Engineer: The target is a winged helix-turn-helix transcriptional regulator, or possibly one domain of it.

Its sequence: MADLDRSRNLWPQIADDLRRRLRSGEWAPGERFPGTVALAAEYGTAQATTQKAVVALRAEGWLRLEVGQGNYVTDTPPDGA

The starting antibody Fv: VH: EVQLQESGAELMKPGASVKISCKATGYTSKDYIMEWIKQRPGHSLEWIGEIYFPTGQTYYNEKVKGKVTFTADASSNTAYMQLSSLTSEDSAVYYCARVNMLQLYWGQGTTLTVSS VL: DIELTQSPATLSVTPGDSVSLSCRASQSIGKKLHWYQQKSHESPRLLIKYASKLESGIPSRFSGSGSGTDFTLSINSVETEDFGVYFCQQSFSLQYTFGGGTKLDIK

Computed backbone of the complex, before any changes:
């Protein structure tokens, strides 16, 4: 678990920690990514905060949304090219 | 292709400190993790910990807490590992490895010998 | 920590033989198991990631299988360049651990 600076905006820090975890291979390409409720519990923050982080990761090409099923790690993640 | 160049072999006395460097060349992104791995002669590989370049966040194997410090210099693409209060147990080859989705680029290792 | 137990400790073979190396985890780790080769005086080389995915540039005679607690690295028709030590490594937990290794020797 990353040490968050709670005196600063949390969602960019959570996004940074999730990028690190993604780069470490914690989730394989195609694997189901945790939902925002689970992430909020993990980081001790509001769901809206983790949703901002997840939206950013999706925009960056880390995740793809399967409607009704959640987010999945993309088959060709960023900087893996 | 990414290449990692580690600093040269070190011969140290007990109680001293040493700083091993690992410079990355030929890479396309600063968004990566540097892993540090120890291998004593005749032993398996032992994960020491990692540093995440974009944030400087560090994670250490619990067995080496207080012994090891990781730092990074993004401008030179160099990661550092400092070992303190050296003992003969610290004699080993130390590898750095850059990780992106388990895409691994290993340094050639730095041999550290601690003798009285 | 998650303990990885590799067997056998040493395996002596003739080039052309096919072999299987075992790695067992002390708890279920899904497919978060990776295989490395280390030749004498060299850094380790990743062979297989996520139990069965062959790393780019690794010969197709290498393959991996398993999930949960039992994993196997197979080498079909061993070549002389394959001799060395093979390690498994788990990434299920941040406290990453390696197995003790299997040494593949020429007979």
């Amino acid at each position: 678990m990353a040490d968050l600076d709670r005196s600063r905006n949390l969602w960019p820090q959570i996004a940074d920690d999730l990028r690190r975890r993604l780069r470490s291979g914690e989730w394989a390409p195609g694997e189901r990514f945790p939902g925002t409720v689970a992430l909020a519990a993990e980081y001790g923050t509001a769901q809206a905060t983790t949703q901002k982080a997840v939206v950013a990761l999706r925009a960056e090409g880390w995740l793809r949304l399967e409607v009704g099923q959640g987010n999945y790690v993309t088959d060709t993640p960023p900087d893996g090219a | 292709e990414v290449q990692l160049q580690e600093s040269g072999a070190e011969l140290m006395k007990p109680g001293a400190s040493v700083k091993i460097s690992c410079k990355a060349t030929g890479y396309t992104s600063k968004d990566y993790i540097m892993e540090w791995i120890k291998q004593r002669p005749g032993h398996s590989l032992e994960w020491i910990g990692e540093i995440y370049f974009p944030t400087g966040q560090t994670y250490y194997n619990e067995k080496v807490k207080g012994k090891v410090t990781f730092t990074a210099d993004a401008s030179s693409n160099t990661a550092y590992m400092q070992l303190s209060s050296l003992t003969s147990e610290d004699s080993a080859v130390y590898y750095c490895a850059r990780v992106n989705m388990l895409q691994l680029y290993w340094g050639q290792g730095t041999t550290l010998t601690v003798s009285s | 920590d998650i303990e990885l137990t590799q067997s056998p400790a040493t395996l002596s073979v003739t080039p052309g033989d096919s072999v299987s190396l075992s790695c067992r985890a002390s708890q279920s780790i899904g497919k978060k198991l990776h295989w490395y080769q280390q030749k004498s005086h060299e850094s380790p080389r990743l062979l297989i990631k996520y139990a069965s995915k062959l790393e780019s540039g690794i010969p197709s005679r290498f393959s991996g299988s398993g999930s949960g607690t039992d994993f196997t690295l197979s080498i079909n028709s061993v070549e002389t360049e394959d001799f060395g030590v093979y390690f498994c490594q788990q990434s299920f937990s941040l406290q990453y651990t390696f197995g003790g290794g299997t040494k593949l020797d020429i007979k």

Where is the site?

Analyst: It covers a charged helix and nearby loops. With each chain numbered sequentially, heavy Glu50 and Asp31 form salt bridges with target Arg20 and Arg23, respectively. Heavy Met101 lies against target Pro29, Trp62 and Pro77, and light Lys32 pairs with target Glu31. All structures and outcomes here are computed predictions, not measurements.

Engineer: What does the first trial, light Y96K, do?

Analyst: It outperforms the start in silico and becomes the incumbent, the design that later substitutions build on. Lysine, like tyrosine, only grazes target Ser24, so direct contacts don't explain the gain. Elsewhere, heavy Leu102 settles against target Pro77.

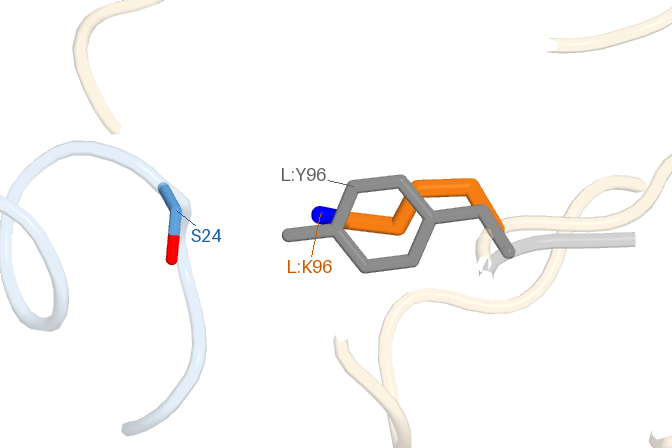
Light Y96K near target Ser24, with the old side chain gray, the new one orange and the target blue. Dashes in these pictures mark polar contacts in a single prediction; the discussion ignores those that don't recur across predictions.

Engineer: And heavy Y32M, in CDR-H1?

Analyst: It scores about level with the incumbent, which stays. Tyrosine only brushes target Arg23 and methionine makes no lasting contact, suggesting the ring contributes little.

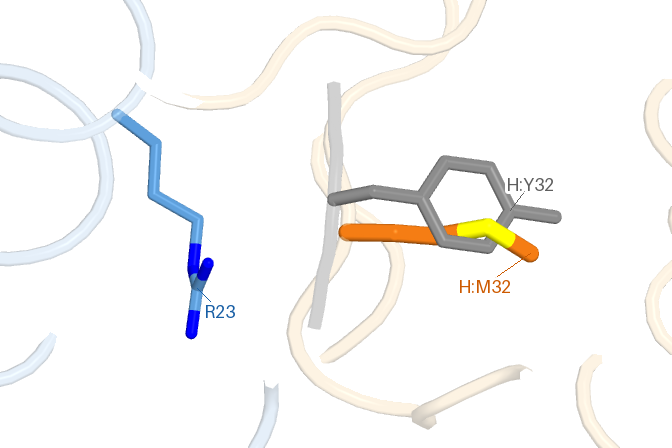
Heavy Y32M beside target Arg23.

Engineer: What about heavy S29V + heavy V99A + light S91E?

Analyst: That scores far below the incumbent, and the antibody cannot be placed reliably. Valine cannot supply the side-chain hydrogen bond that heavy Ser29 can offer its partner, the target Gly80 backbone. Light Glu91 would also bring an acid near target Glu26. Either might hurt, but neither is isolated.

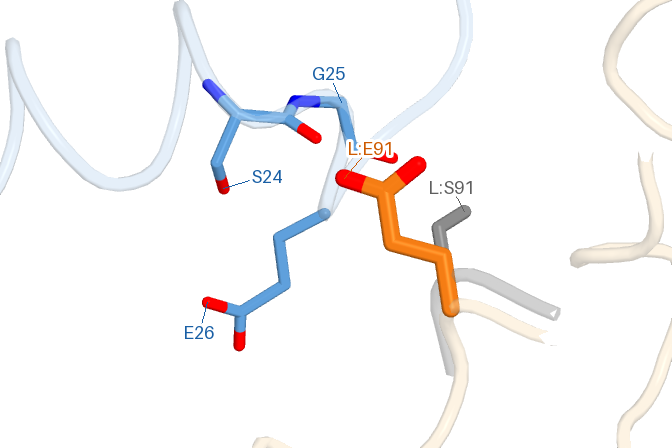
Light S91E laid onto the earlier pose, with target Ser24, Gly25 and Glu26.

Engineer: How does heavy I33V + F53M + N100D fare?

Analyst: It is superior by the score and is carried forward. Heavy Asn100 only skims target Arg23, whereas aspartate forms a salt bridge with it. Heavy Val33 keeps isoleucine's packing against target Arg20, Arg23 and Ser24, and heavy position 53 makes no steady contact either way. The new charge pair is a plausible cause, though the substitutions come together.

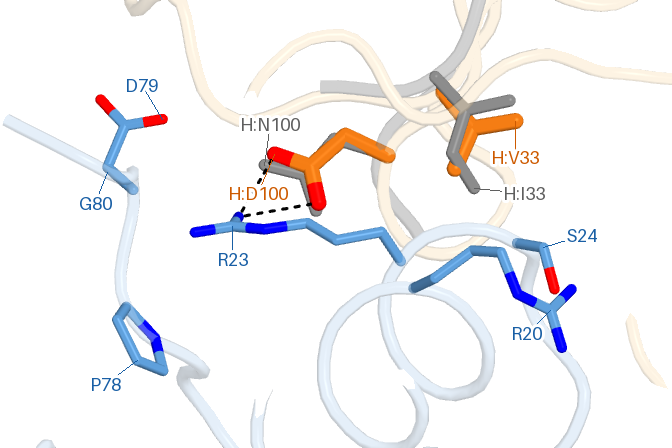
Heavy I33V + N100D with target Arg20, Arg23 and Ser24.

Engineer: What comes of heavy Y32R + Q57R?

Analyst: It underperforms badly in silico. Both positions, previously without stable contacts, now reach the target: heavy Arg32 touches Ala81, and heavy Arg57 pairs with Asp16. However, heavy Asp31 loses its salt bridge and backbone hydrogen bond to target Arg23, which may outweigh those additions.

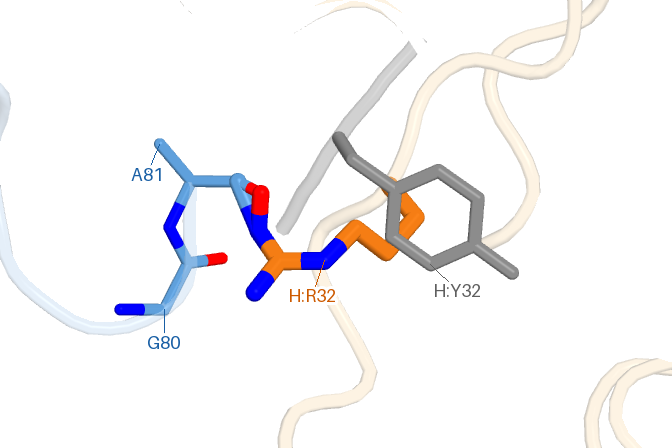
Heavy Y32R near target Gly80 and Ala81, with the old binder laid onto the new pose.

Engineer: And heavy Y32R + heavy Q57R + light K31N?

Analyst: This scores below the incumbent. The pose shifts, and heavy Arg32 pairs with target Asp79, while the other new residues find no steady partner. Heavy Asp31 again loses its bonds to target Arg23, apparently a poor trade.

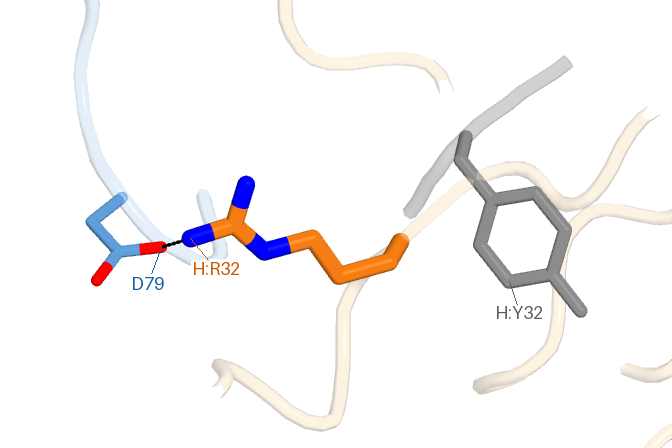
Heavy Y32R with target Asp79.

Engineer: What happens with heavy V33D + heavy Y52W + light K96L?

Analyst: It is far inferior by the score, with no dependable pose. In the incumbent, heavy Val33 and Tyr52 both rest against target Arg20. Burying a charge or a larger ring there could disrupt the fit, but the light substitution may matter too.

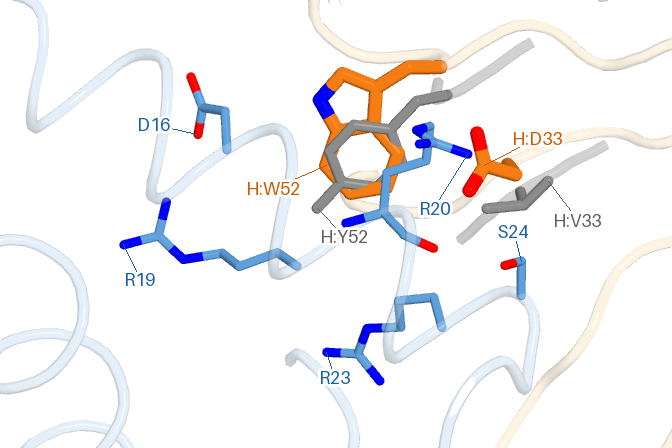
Heavy V33D + Y52W laid onto the earlier pose, with target Arg19, Arg20, Arg23 and Ser24.

Engineer: How about heavy T55S + Q57R, in CDR-H2?

Analyst: The pair scores above the incumbent and replaces it. Heavy Ser55 hydrogen-bonds to target Asp16, where threonine only packed. Heavy Arg57, unlike glutamine, engages the target, with a salt bridge to Asp16, packing against Asp17 and a hydrogen bond to the Asp3 backbone. A hydroxyl and a positive charge plausibly suit this acidic patch. This also casts suspicion on heavy Y32R in the earlier pairing.

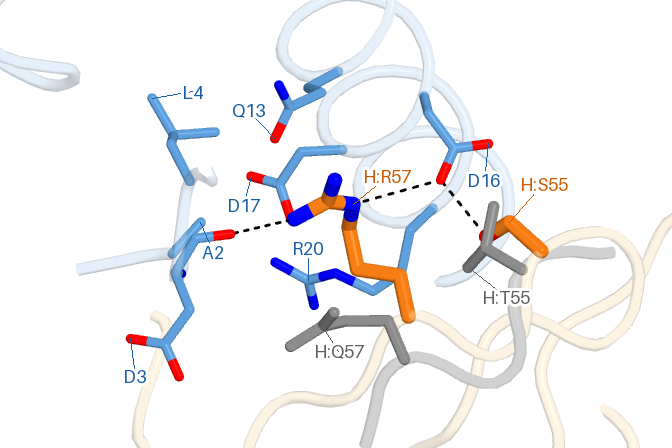
Heavy T55S + Q57R with target Asp3, Asp16 and Asp17.

Engineer: What does heavy D31N + light K32R give?

Analyst: It underperforms the incumbent in silico. Neutral heavy Asn31 keeps the backbone hydrogen bond to target Arg23 but loses the salt bridge. Light Arg32 preserves lysine's bonds to target Glu26 and Glu31, so the missing negative charge is the likelier cause.

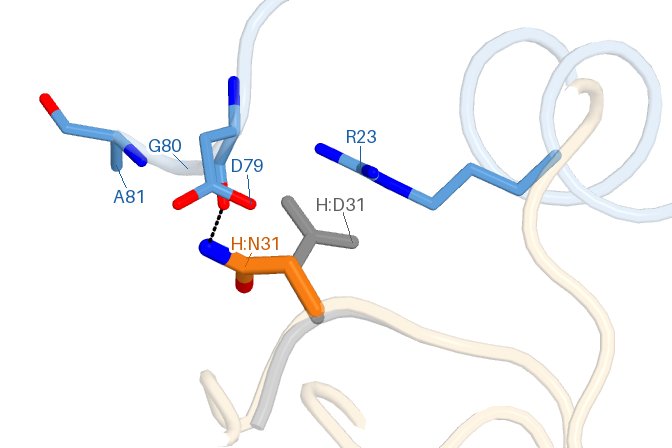
Heavy D31N with target Arg23 and Gly80.

Engineer: And heavy Y59Q + D100F + L102D?

Analyst: It scores far below the incumbent, and no trustworthy pose emerges. The substitutions remove an acid paired with target Arg23, a ring lying against target Met1 and Arg20, and a leucine touching target Pro77. Losing both charge pairing and nonpolar packing could explain the drop.

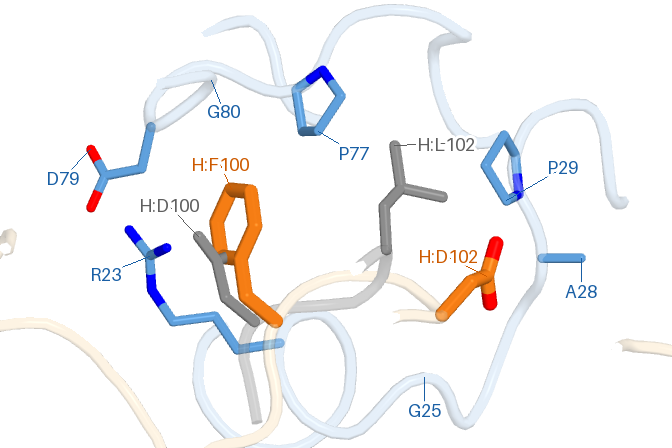
Heavy D100F + L102D with target Arg23, Pro29 and Pro77.

Engineer: What about heavy S55R alone?

Analyst: By the score, it is far inferior. Arginine replaces serine's hydrogen bond to target Asp16 with a salt bridge, but comes close to the like charge of target Arg19. Heavy Arg57 also loses its own bridge to that aspartate, so the two binder arginines seem to compete.

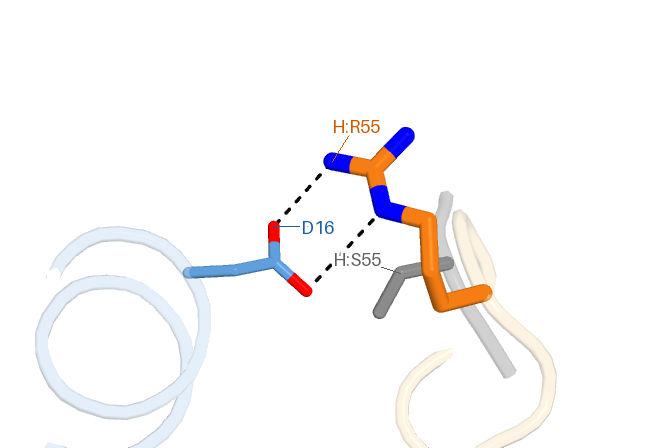
Heavy S55R beside target Asp16.

Engineer: How does heavy R57L + L102M compare?

Analyst: It roughly ties, so the incumbent stays. Heavy Leu57 exchanges arginine's polar bonds for packing against target Ala2, Asp16, Asp17 and Arg20. Heavy Met102 touches target Gly25 instead of Pro77. Packing may substitute for charge at heavy position 57, unless the methionine is masking a loss.

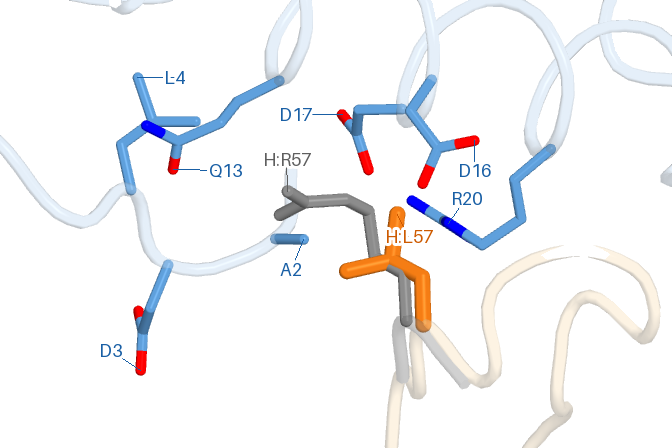
Heavy R57L with target Ala2, Asp16, Asp17 and Arg20.

Engineer: And heavy Y52L + R57L?

Analyst: That combination underperforms by a wide margin in silico. Heavy Leu57 packs much as in the previous trial. Heavy Leu52 still touches target Asp16 and Arg20 but loses tyrosine's contact with Arg19, and heavy Asp31 loses its salt bridge to target Arg23. The comparison suggests the tyrosine helps seat the antibody on the helix.

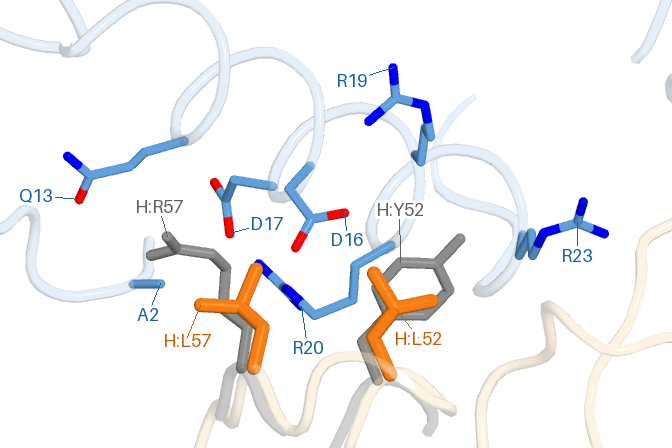
Heavy Y52L + R57L with target Asp16, Arg19, Arg20 and Arg23.

Engineer: What does heavy R57K do by itself?

Analyst: It scores below the incumbent. Lysine keeps the charge but merely grazes target Asp3, giving up arginine's contacts with target Asp16 and Asp17. Heavy Glu35 and Glu50 also lose hydrogen bonds to target Ser24. Charge alone appears insufficient, perhaps because arginine reaches farther and offers more hydrogen-bond donors.

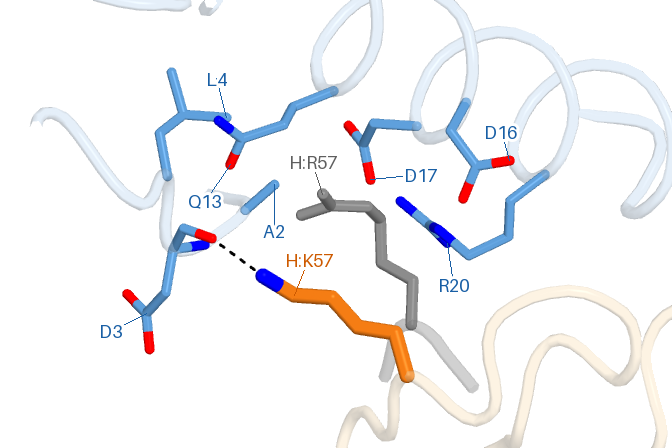
Heavy R57K with target Asp3, Asp16 and Asp17.

Engineer: What about heavy D31P + heavy V33T + light S91D?

Analyst: It is far inferior by the score, and its placement is uncertain. Proline removes an acid paired with target Arg23 and constrains the backbone, threonine adds polarity to a packed position, and aspartate would sit near target Glu26. Any of these could contribute.

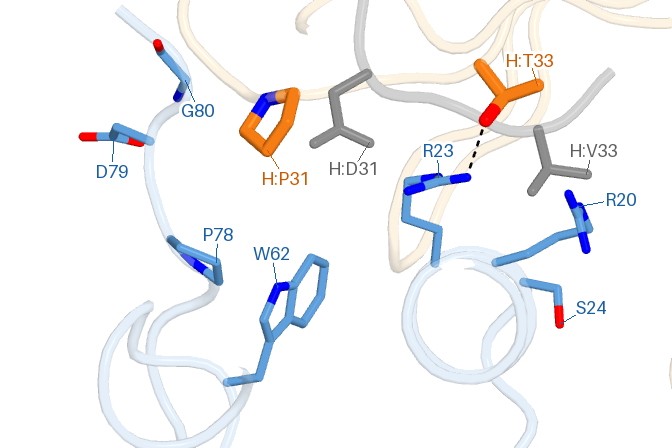
Heavy D31P + V33T with target Arg20, Arg23 and Ser24.

Engineer: How does heavy S29F + R57N turn out?

Analyst: It scores far below the incumbent. Neither new residue holds a contact, so serine's packing against target Gly80 and arginine's bonds to the acidic patch disappear. The salt bridge from heavy Asp31 to target Arg23 goes too. The damage may come from both loops.

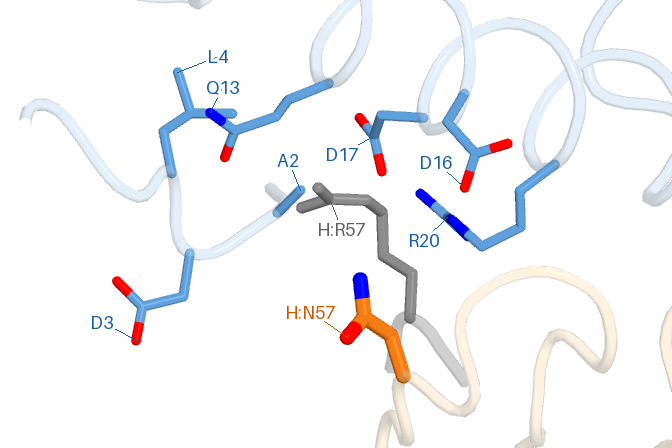
Heavy R57N with target Asp3, Asp16 and Asp17.

Engineer: And heavy S29H + R57K + M101F?

Analyst: In silico, it underperforms severely. Heavy His29 still touches target Gly80, and heavy Phe101 retains methionine's contacts, including target Pro29 and Trp62. Heavy Lys57 bonds to the target Asp3 backbone but lacks the Asp16 salt bridge, and heavy Val33 comes away from target Arg20 and Arg23. Lysine probably explains part of the drop, but the contacts don't clearly account for its size.

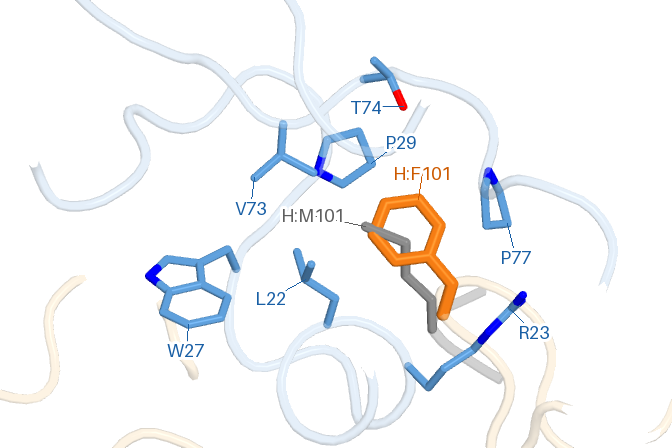
Heavy M101F with target Arg23, Pro29, Val73 and Pro77.

Engineer: What comes of light S91G + L94S, in CDR-L3?

Analyst: It outperforms the incumbent in silico and takes its place. Light Leu94 packed against target Arg21, whereas serine hydrogen-bonds to target Glu26. Light Gly91 only brushes that glutamate, much as serine did. A small donor may suit this acidic edge, and glycine may let the loop adjust, but their effects aren't separated.

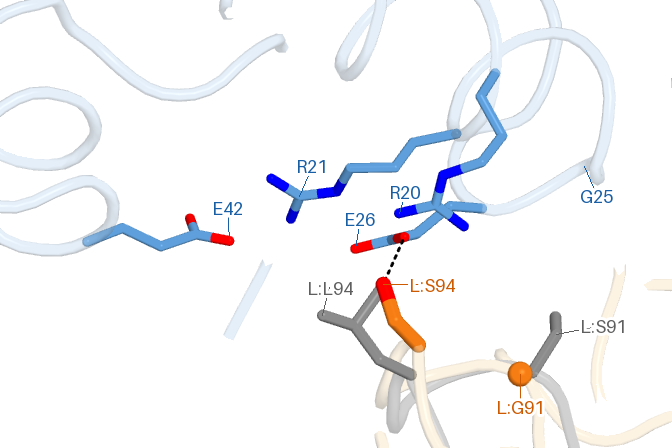
Light S91G + L94S with target Arg21, Gly25 and Glu26.

Engineer: Which design is best overall?

Analyst: That last one, which scores far above the start and has a confidently predicted interface. It carries heavy I33V + F53M + T55S + Q57R + N100D and light S91G + L94S + Y96K.

Its sequence: VH: EVQLQESGAELMKPGASVKISCKATGYTSKDYVMEWIKQRPGHSLEWIGEIYMPSGRTYYNEKVKGKVTFTADASSNTAYMQLSSLTSEDSAVYYCARVDMLQLYWGQGTTLTVSS VL: DIELTQSPATLSVTPGDSVSLSCRASQSIGKKLHWYQQKSHESPRLLIKYASKLESGIPSRFSGSGSGTDFTLSINSVETEDFGVYFCQQGFSSQKTFGGGTKLDIK

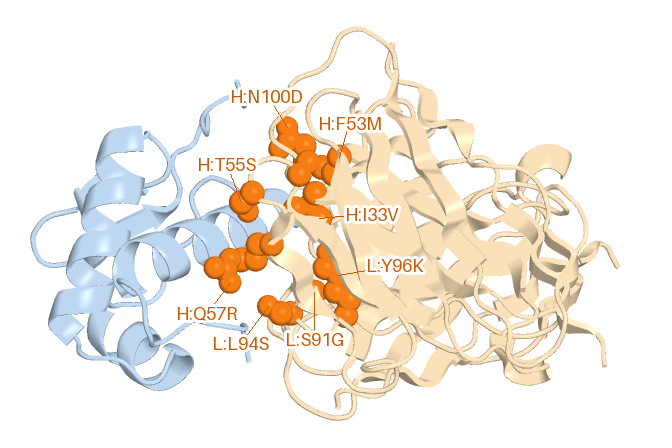
The whole final complex, with the target pale blue, the binder pale orange and side chains that differ from the start as orange spheres.

Engineer: So what does this target want from a binder?

Analyst: The predictions favor acids facing the helix's arginines: heavy Asp31 and Asp100 for target Arg23, and heavy Glu50 for target Arg20. Around these, they favor a compact nonpolar residue at heavy 33, tyrosines at heavy 52 and 59, and heavy Met101 lying against target Pro29 and Trp62.

At the acidic patch around target Asp16, they favor a small hydroxyl at heavy 55 and arginine at heavy 57, where leucine may also serve. Hydrogen bonds and charge pairs complete the modelled interface: light Lys32 meets target Glu31, light Ser94 meets target Glu26, and light Lys96 joins heavy Glu35 and Glu50 at target Ser24.

The predictions disfavor arginine at heavy 55 and lysine at heavy 57. Arginine at heavy 32 and acids at light 91 also look unfavorable, though they appear only in combinations. A new salt bridge seems to improve predicted binding only when the existing ones, especially those to target Arg23, survive.